# Mutating a minibinder against a DksA/TraR zinc finger protein

The target was a DksA/TraR C4-type zinc finger domain-containing protein from Bdellovibrionota. Its site ran along a helical surface, hydrophobic at one end and increasingly charged toward the other, and extended onto a neighbouring loop.

Target sequence: MSVMNKHFDNDFIVQQKNRLLEMRREVMNKIHAQDKEDIAVPPEEMIEEGDIAQTFLNQELSFELRERELRRLREIDAALAKIDDGTYGICEETDEPISRKRLEKMPWTRLSIQAAEQEERDGRQYVGNQRAG

Starting minibinder, 67 residues: MSEFERAEREVRYAAKNGKFSEAKKLVAKFFLKSGNRAEMRRLLSLILDYMEYIALYFDDDDDDDDQ

Predicted structure:
Amino acid sequence: MSVMNKHFDNDFIVQQKNRLLEMRREVMNKIHAQDKEDIAVPPEEMIEEGDIAQTFLNQELSFELRERELRRLREIDAALAKIDDGTYGICEETDEPISRKRLEKMPWTRLSIQAAEQEERDGRQYVGNQRAG
Amino acid sequence: MSEFERAEREVRYAAKNGKFSEAKKLVAKFFLKSGNRAEMRRLLSLILDYMEYIALYFDDDDDDDDQ
Repeated sequence: MSVMNKHFDNDFIVQQKNRLLEMRREVMNKIHAQDKEDIAVPPEEMIEEGDIAQTFLNQELSFELRERELRRLREIDAALAKIDDGTYGICEETDEPISRKRLEKMPWTRLSIQAAEQEERDGRQYVGNQRAG
Repeated sequence: MSEFERAEREVRYAAKNGKFSEAKKLVAKFFLKSGNRAEMRRLLSLILDYMEYIALYFDDDDDDDDQ
């Protein structure tokens, strides 16, 4: 009784929920694969600078991928919670519905494309400095 | 302009144009000079941002929304 969405039909919400659950599984699989790749090989004979730099690059890449996948997992779980409370698909900044096409591309998104672009433009204007607020 | 800012601009340009292998080489070159792991991680994150953006918006190349 509690799950009603005023902007999207139930078939779409069920579709998006199933996609979010599948994406959640895919993200978890990527995280587990990254854990195996993050097992640093102790290169007992790694002496050349190129080998050391490549090892660090690969380790940092794996770390960044893991952080990104963990963030995506949180976004997916937040979207699933919104499905449960009937607010899925509403832009958090404008309180207007996010376009169906955008939700189909990015089921986890919480912002309309206009709000997302505005947030990115604001961050780009503060290159070199962080913006508070 | 700092060495990081120059590297960031070069990496961003390459990643924006989909040249991810080139962008990774630029990050590696920066790291070999600087040894700065935190800045290398920021540059790698930038590459991943563009890879994800392209995958999300161009995985349907036949999408006629705005071609």

All structures and binding outcomes here were computed, not measured in the lab.

At the start, binder helices 2 and 3 covered target A53, F56, L57, L61 and L65. Binder R41 paired with target E60 and E64, while binder D49 and E52 engaged target R68, with E52 also reaching R72. Farther along, binder L56 lay against target M106 and W108. Each trial mutated the best design so far, the parent, which was replaced only when a variant improved on it.

## Trial 1: E8Q, E52M, L56A and D59Q

This variant was predicted to be a worse binder than the parent. It could not be placed reliably on the target, so its contacts were unknown. E52M removed the charge that had paired with target R68 and R72, and L56A cut back the side chain covering target M106 and W108. Either loss could have mattered more than the peripheral changes at 8 and 59.

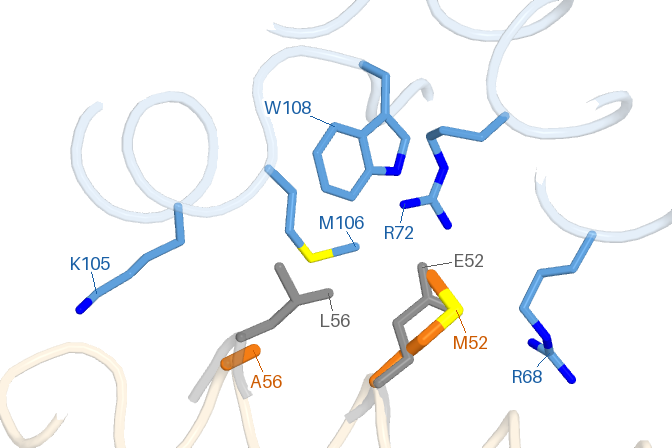
E52M and L56A overlaid on the parent's pose near target R68, R72, M106 and W108, with old side chains gray, new ones orange and target residues blue. Only one of the repeated predictions is pictured each time, with dashes for its possible hydrogen bonds; a bond that most other predictions lack is treated as absent in the text.

## Trial 2: L56I

L56I produced tighter predicted binding than the parent and was carried forward. Isoleucine, late in helix 3, kept the leucine's contacts with target M106 and W108 and added K105. Moving the branch closer to the backbone apparently suited this patch, preserving hydrophobic bulk while changing its shape.

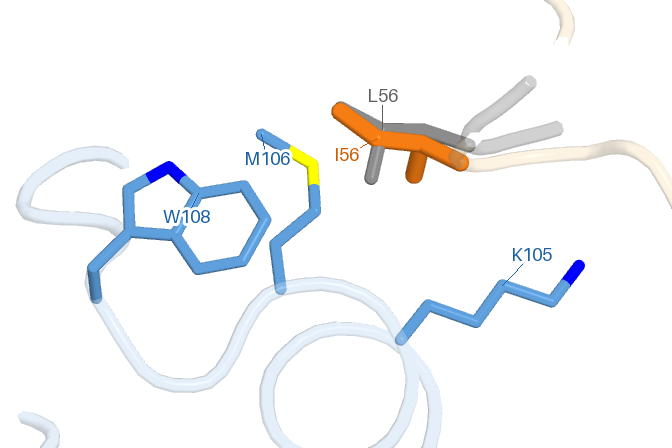
L56I beside target K105, M106 and W108.

## Trial 3: L48Y

The binder with L48Y was expected to bind far less avidly than the parent. L48 had sat in the middle of helix 3, among target L61, E64, L65 and R68, and the variant had no dependable pose. Perhaps the larger ring could not be accommodated with the neighbouring side chains this parent had.

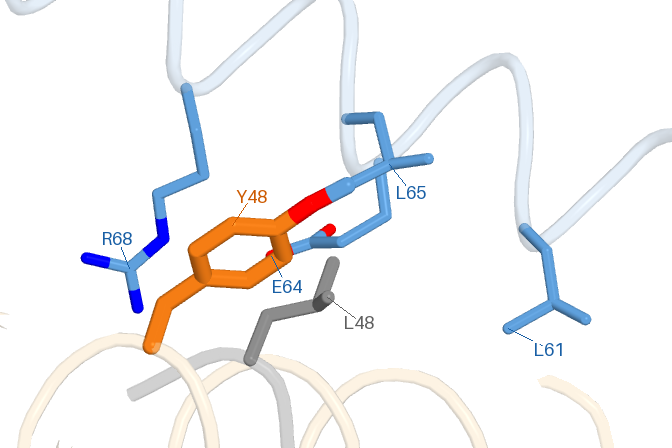
L48Y with target L61, E64, L65 and R68.

## Trial 4: M40L

The M40L variant and the parent were predicted to bind about the same, so the parent stayed. Near the start of helix 3, methionine had touched target L57 and E60, whereas leucine kept only E60. Binder F31 also lost target A53. Evidently these small losses cost little, perhaps because the position remained hydrophobic and similar in size.

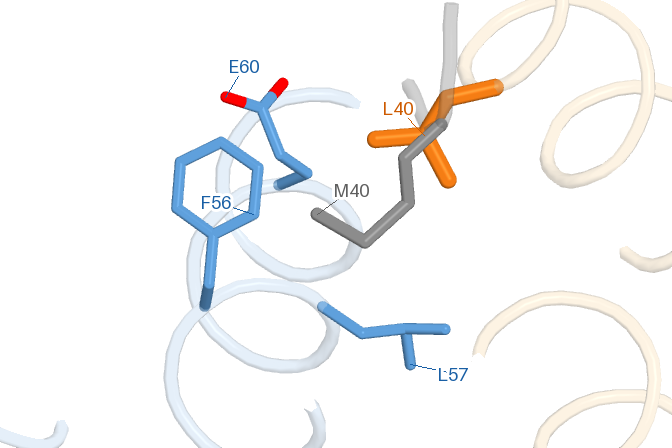
M40L near target F56, L57 and E60.

## Trial 5: S45I and L46M

Computed binding strength for this pair was higher than for the parent, and both mutations were kept. Isoleucine gave up the serine's side-chain hydrogen bond to target R68, retained the backbone one, and gained packing against target E64. Even a glutamate offers methylene groups for a nonpolar neighbour to cover. Position 46 made no lasting contact either way, but its contribution was not tested separately.

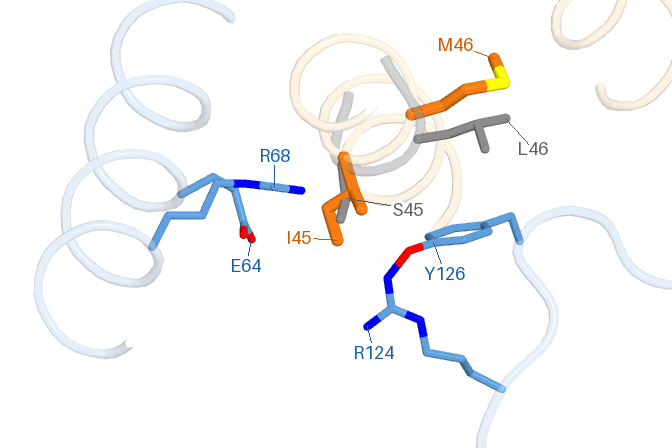
S45I and L46M with target E64, R68, R124 and Y126.

## Trial 6: L44V

The L44V variant was modelled as a better binder than the parent and replaced it. Leucine had rested on target L57 and E60, while valine touched E60, L61 and E64. A shorter side chain at the centre of the interface may have let helix 3 settle more snugly against the target helix.

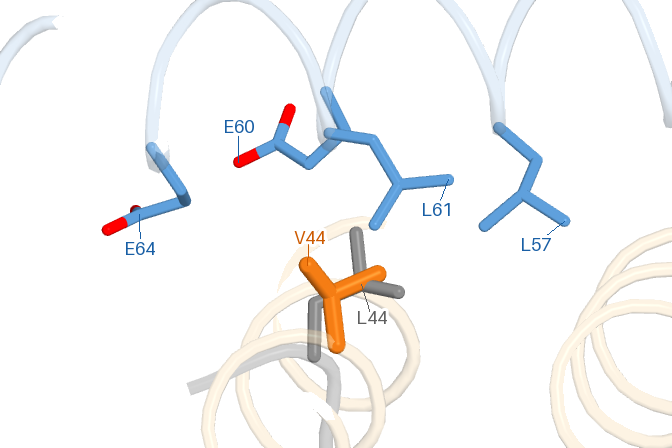
L44V among target L57, E60, L61 and E64.

## Trial 7: E5Q and A28P

Together these produced predicted binding roughly equivalent to the parent's, and neither was kept. Position 5 stayed off the interface. In helix 2, A28 had only grazed the target, whereas proline nestled against target A53 and L57. Binder L32 gained target G50, and binder R37 and Y57 formed hydrogen bonds to target Q59 and R102, respectively. Proline's strain on a helix may have offset these gains.

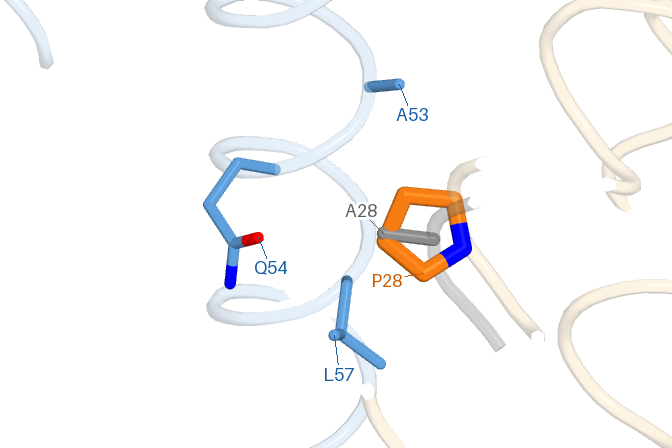
A28P near target A53, Q54 and L57.

## Trial 8: E10A, L32R, M40L and L48Y

This binder was expected to hold the target more avidly than the parent, and all four mutations went forward. Y48 kept the leucine's contacts with target L61, E64 and R68, added L65, and hydrogen-bonded to the backbone of L61. L40 matched the methionine's contacts, R32 kept target A53 but lost E49, and position 10 made no steady contact. Binder R41 lost its salt bridges to target E60 and E64.

The contrast with trial 3 was instructive. V44 and I45 now lay about a helical turn from the tyrosine and may have allowed it to fit, although the three accompanying mutations could also have been responsible.

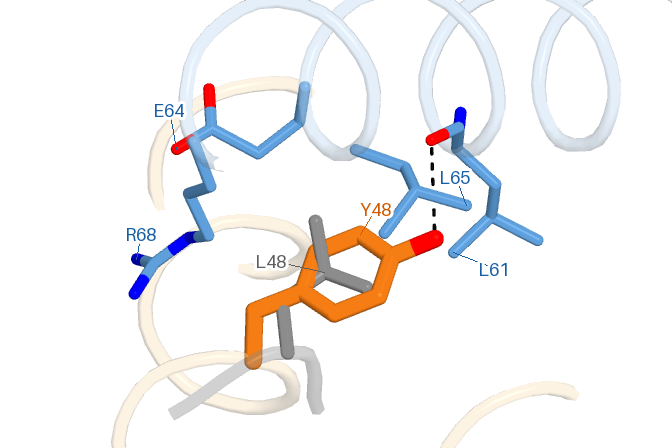
L48Y against target L61, E64, L65 and R68.

## Trial 9: L40H

Set against the parent, the L40H variant was predicted to bind much more weakly. Leucine had packed against target F56, L57 and E60, but with histidine no convincing pose emerged. A flat, polar ring was probably a poor substitute on this largely hydrophobic patch.

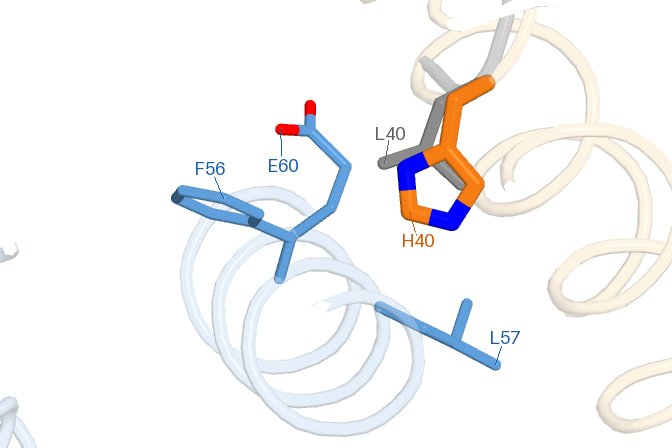
L40H overlaid on the parent's pose beside target F56, L57 and E60.

## Trial 10: R12I, R37Y, D49N and Y50N

Predicted binding strength for this variant was lower than for the parent, and it was set aside. D49N reduced a salt bridge with target R68 to a hydrogen bond. The binder shifted, and its E52 lost both target R68 and R72. Y37 still lay on target F56, and positions 12 and 50 remained clear of the interface, making the weakened charge pairing the likeliest explanation.

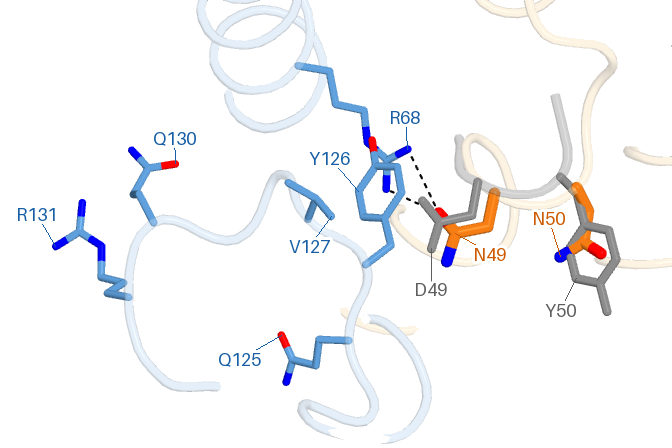
D49N and Y50N with target R68, Q125, Y126 and V127.

## Trial 11: Y50F and E52R

The double mutant was computed to be a far worse binder than the parent. E52 had bridged target R68 and R72, whereas arginine only brushed target M106 and W108 in a displaced pose. Repulsion from the two target arginines seemed the natural cause, since position 50 had no steady contact before or after.

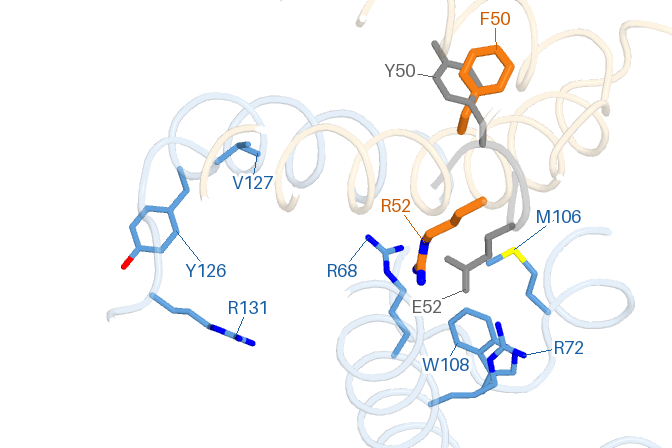
E52R and Y50F near target R68, R72, M106 and W108.

## Trial 12: R32I and Y48L

These mutations produced looser predicted binding than the parent. Leucine touched the same target residues as tyrosine but could not hydrogen-bond to the backbone of L61, while I32 still met target A53. The pose moved, and binder R41 regained target E64. The result was consistent with a useful role for the tyrosine hydroxyl, though R32I might have shared the blame.

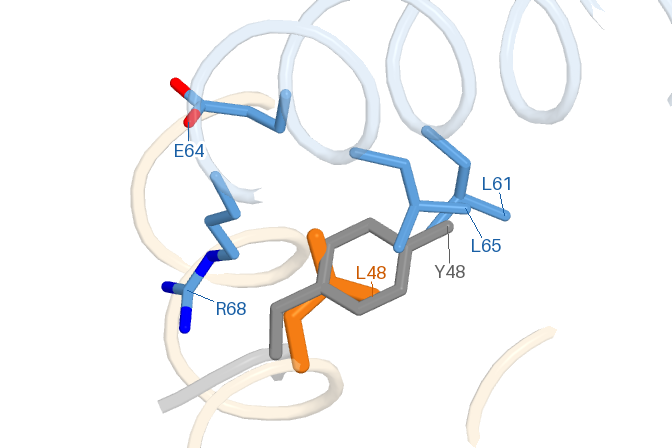
Y48L among target L61, E64, L65 and R68.

## Trial 13: K24H, I45T, D49E and D66S

This binder was expected to bind much less avidly than the parent. T45 traded packing on target E64 for a hydrogen bond, and E49 scarcely reached target R68, where aspartate had made a salt bridge. H24 kept target L61, position 66 stayed free, and binder R41 regained target E60. Conserving the charge at 49 had not conserved the interaction, and lost packing at 45 may have added to the cost.

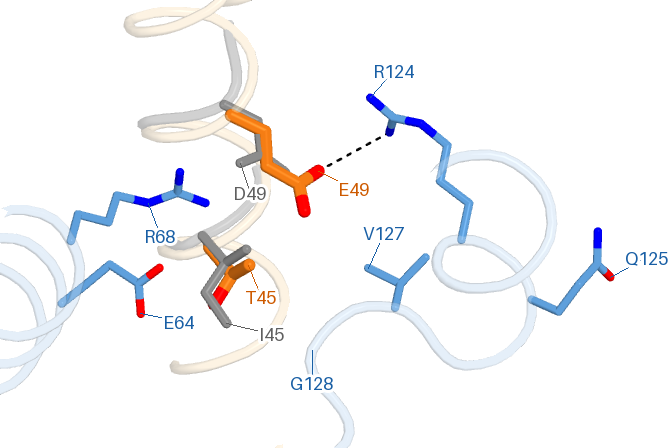
I45T and D49E near target E64, R68, R124 and Q125.

## Trial 14: N36D

The N36D variant and the parent came out about equal in predicted binding, and the parent was retained. Neither side chain, in the loop before helix 3, engaged the target. Neighbouring binder R37 gained a salt bridge to target E60, with no evident benefit.

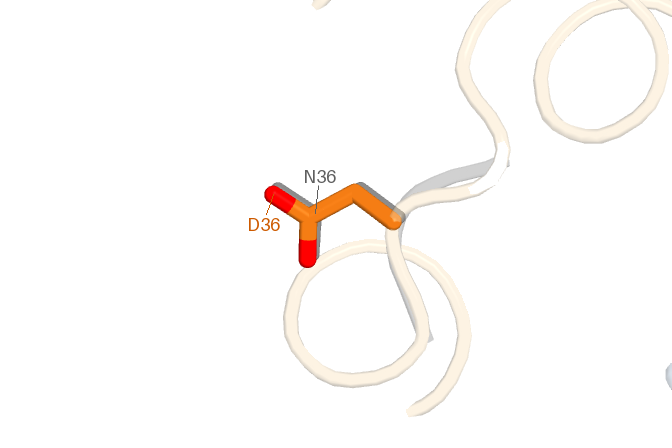
N36D, with no target residue close enough to be drawn.

## Trial 15: R32Y and D60Q

Modelled binding strength for this pair fell below the parent's. Y32 added target G50 to the arginine's contact with A53, and Q60 skimmed target K105, where aspartate had made no steady contact. The binder shifted, and its R41 paired with target E60. These contacts did not explain the decline.

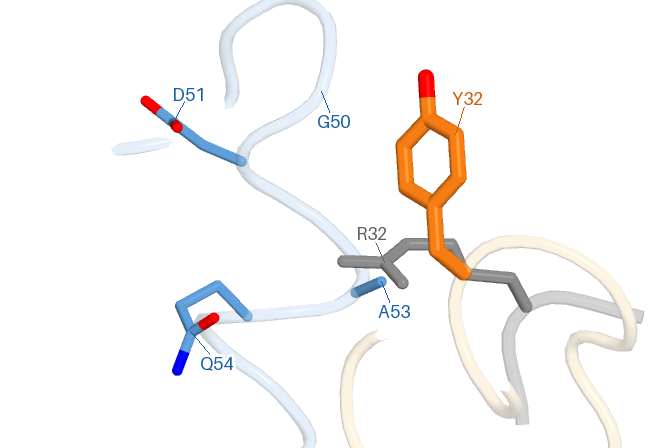
R32Y beside target G50, D51, A53 and Q54.

## Trial 16: V27R, R41Q, V44F and D60N

This variant was predicted to be a much poorer binder than the parent. No trustworthy pose was obtained. V27R put a charge where valine had covered target L57, and V44F put a large ring where valine had fitted among target E60, L61 and E64. Either could have disrupted the packing, and the effects of R41Q, beside target E60, and the outlying D60N could not be separated from theirs.

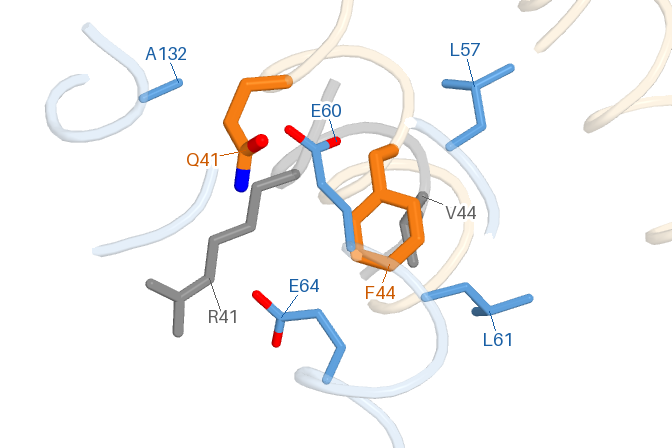
V44F and R41Q with target L57, E60, L61 and E64.

## Trial 17: K24L, L40I, Y50R and Y53W

Compared with the parent, this set gave looser computed binding. In a shifted pose, I40 lost target F56 and only grazed L57 and E60. L24 still touched target L61, and positions 50 and 53 made no stable contact. The isomer swap that had suited position 56 probably fitted less well here, although it was not tested alone.

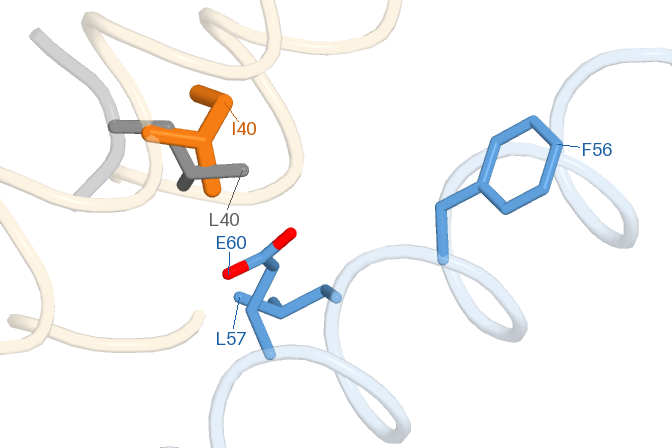
L40I near target F56, L57 and E60.

## Trial 18: R12F and L40S

The binder with these mutations was expected to bind less avidly than the parent. Serine kept only a glancing contact with target F56, losing L57 and E60, and position 12 stayed off the interface. The pose shifted, and binder R41 exchanged packing on target E60 for a salt bridge. A small polar side chain probably left the hydrophobic patch poorly covered.

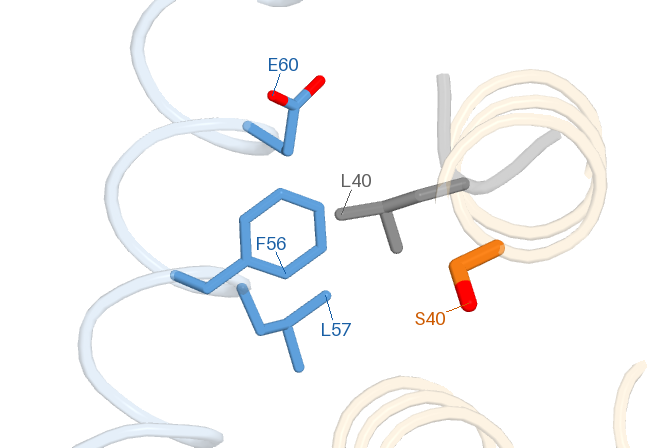
L40S near target F56, L57 and E60.

## What this target wanted from a binder

The best design came from trial 8 and carried E10A, L32R, M40L, L44V, S45I, L46M, L48Y and L56I. Its interface was modelled with confidence, and it was predicted to bind far better than the starting design.

Final sequence: MSEFERAERAVRYAAKNGKFSEAKKLVAKFFRKSGNRAELRRLVIMIYDYMEYIAIYFDDDDDDDDQ

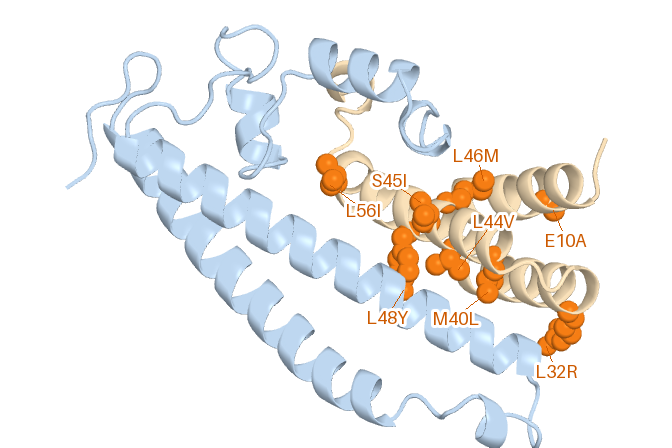
The final complex, with the target pale blue, the binder pale orange and side chains that differ from the start as orange spheres.

The predictions favored a hydrophobic stripe with closely matched side-chain shapes. Binder V27, F31 and L40 covered the patch formed by target A53, F56 and L57, with leucine or methionine serving at 40. Compact valine suited 44, isoleucine at 45 covered target E64, and isoleucine suited 56, against target M106 and W108. Tyrosine at 48 added a hydrogen bond to the target backbone, but was favored only after other positions had changed.

Beside this stripe, the predictions favored aspartate at 49 and glutamate at 52, facing target R68 and R72. Salt bridges from binder R41 appeared dispensable, as the best design lacked them and several weaker variants had one.

The clearest things to avoid were histidine at 40 and tyrosine at 48 without regard to its surroundings. On evidence from combined mutations, the predictions also disfavored serine or isoleucine at 40, bulk at 44, charge at 27, altering the aspartate at 49, and removing or reversing the charge at 52.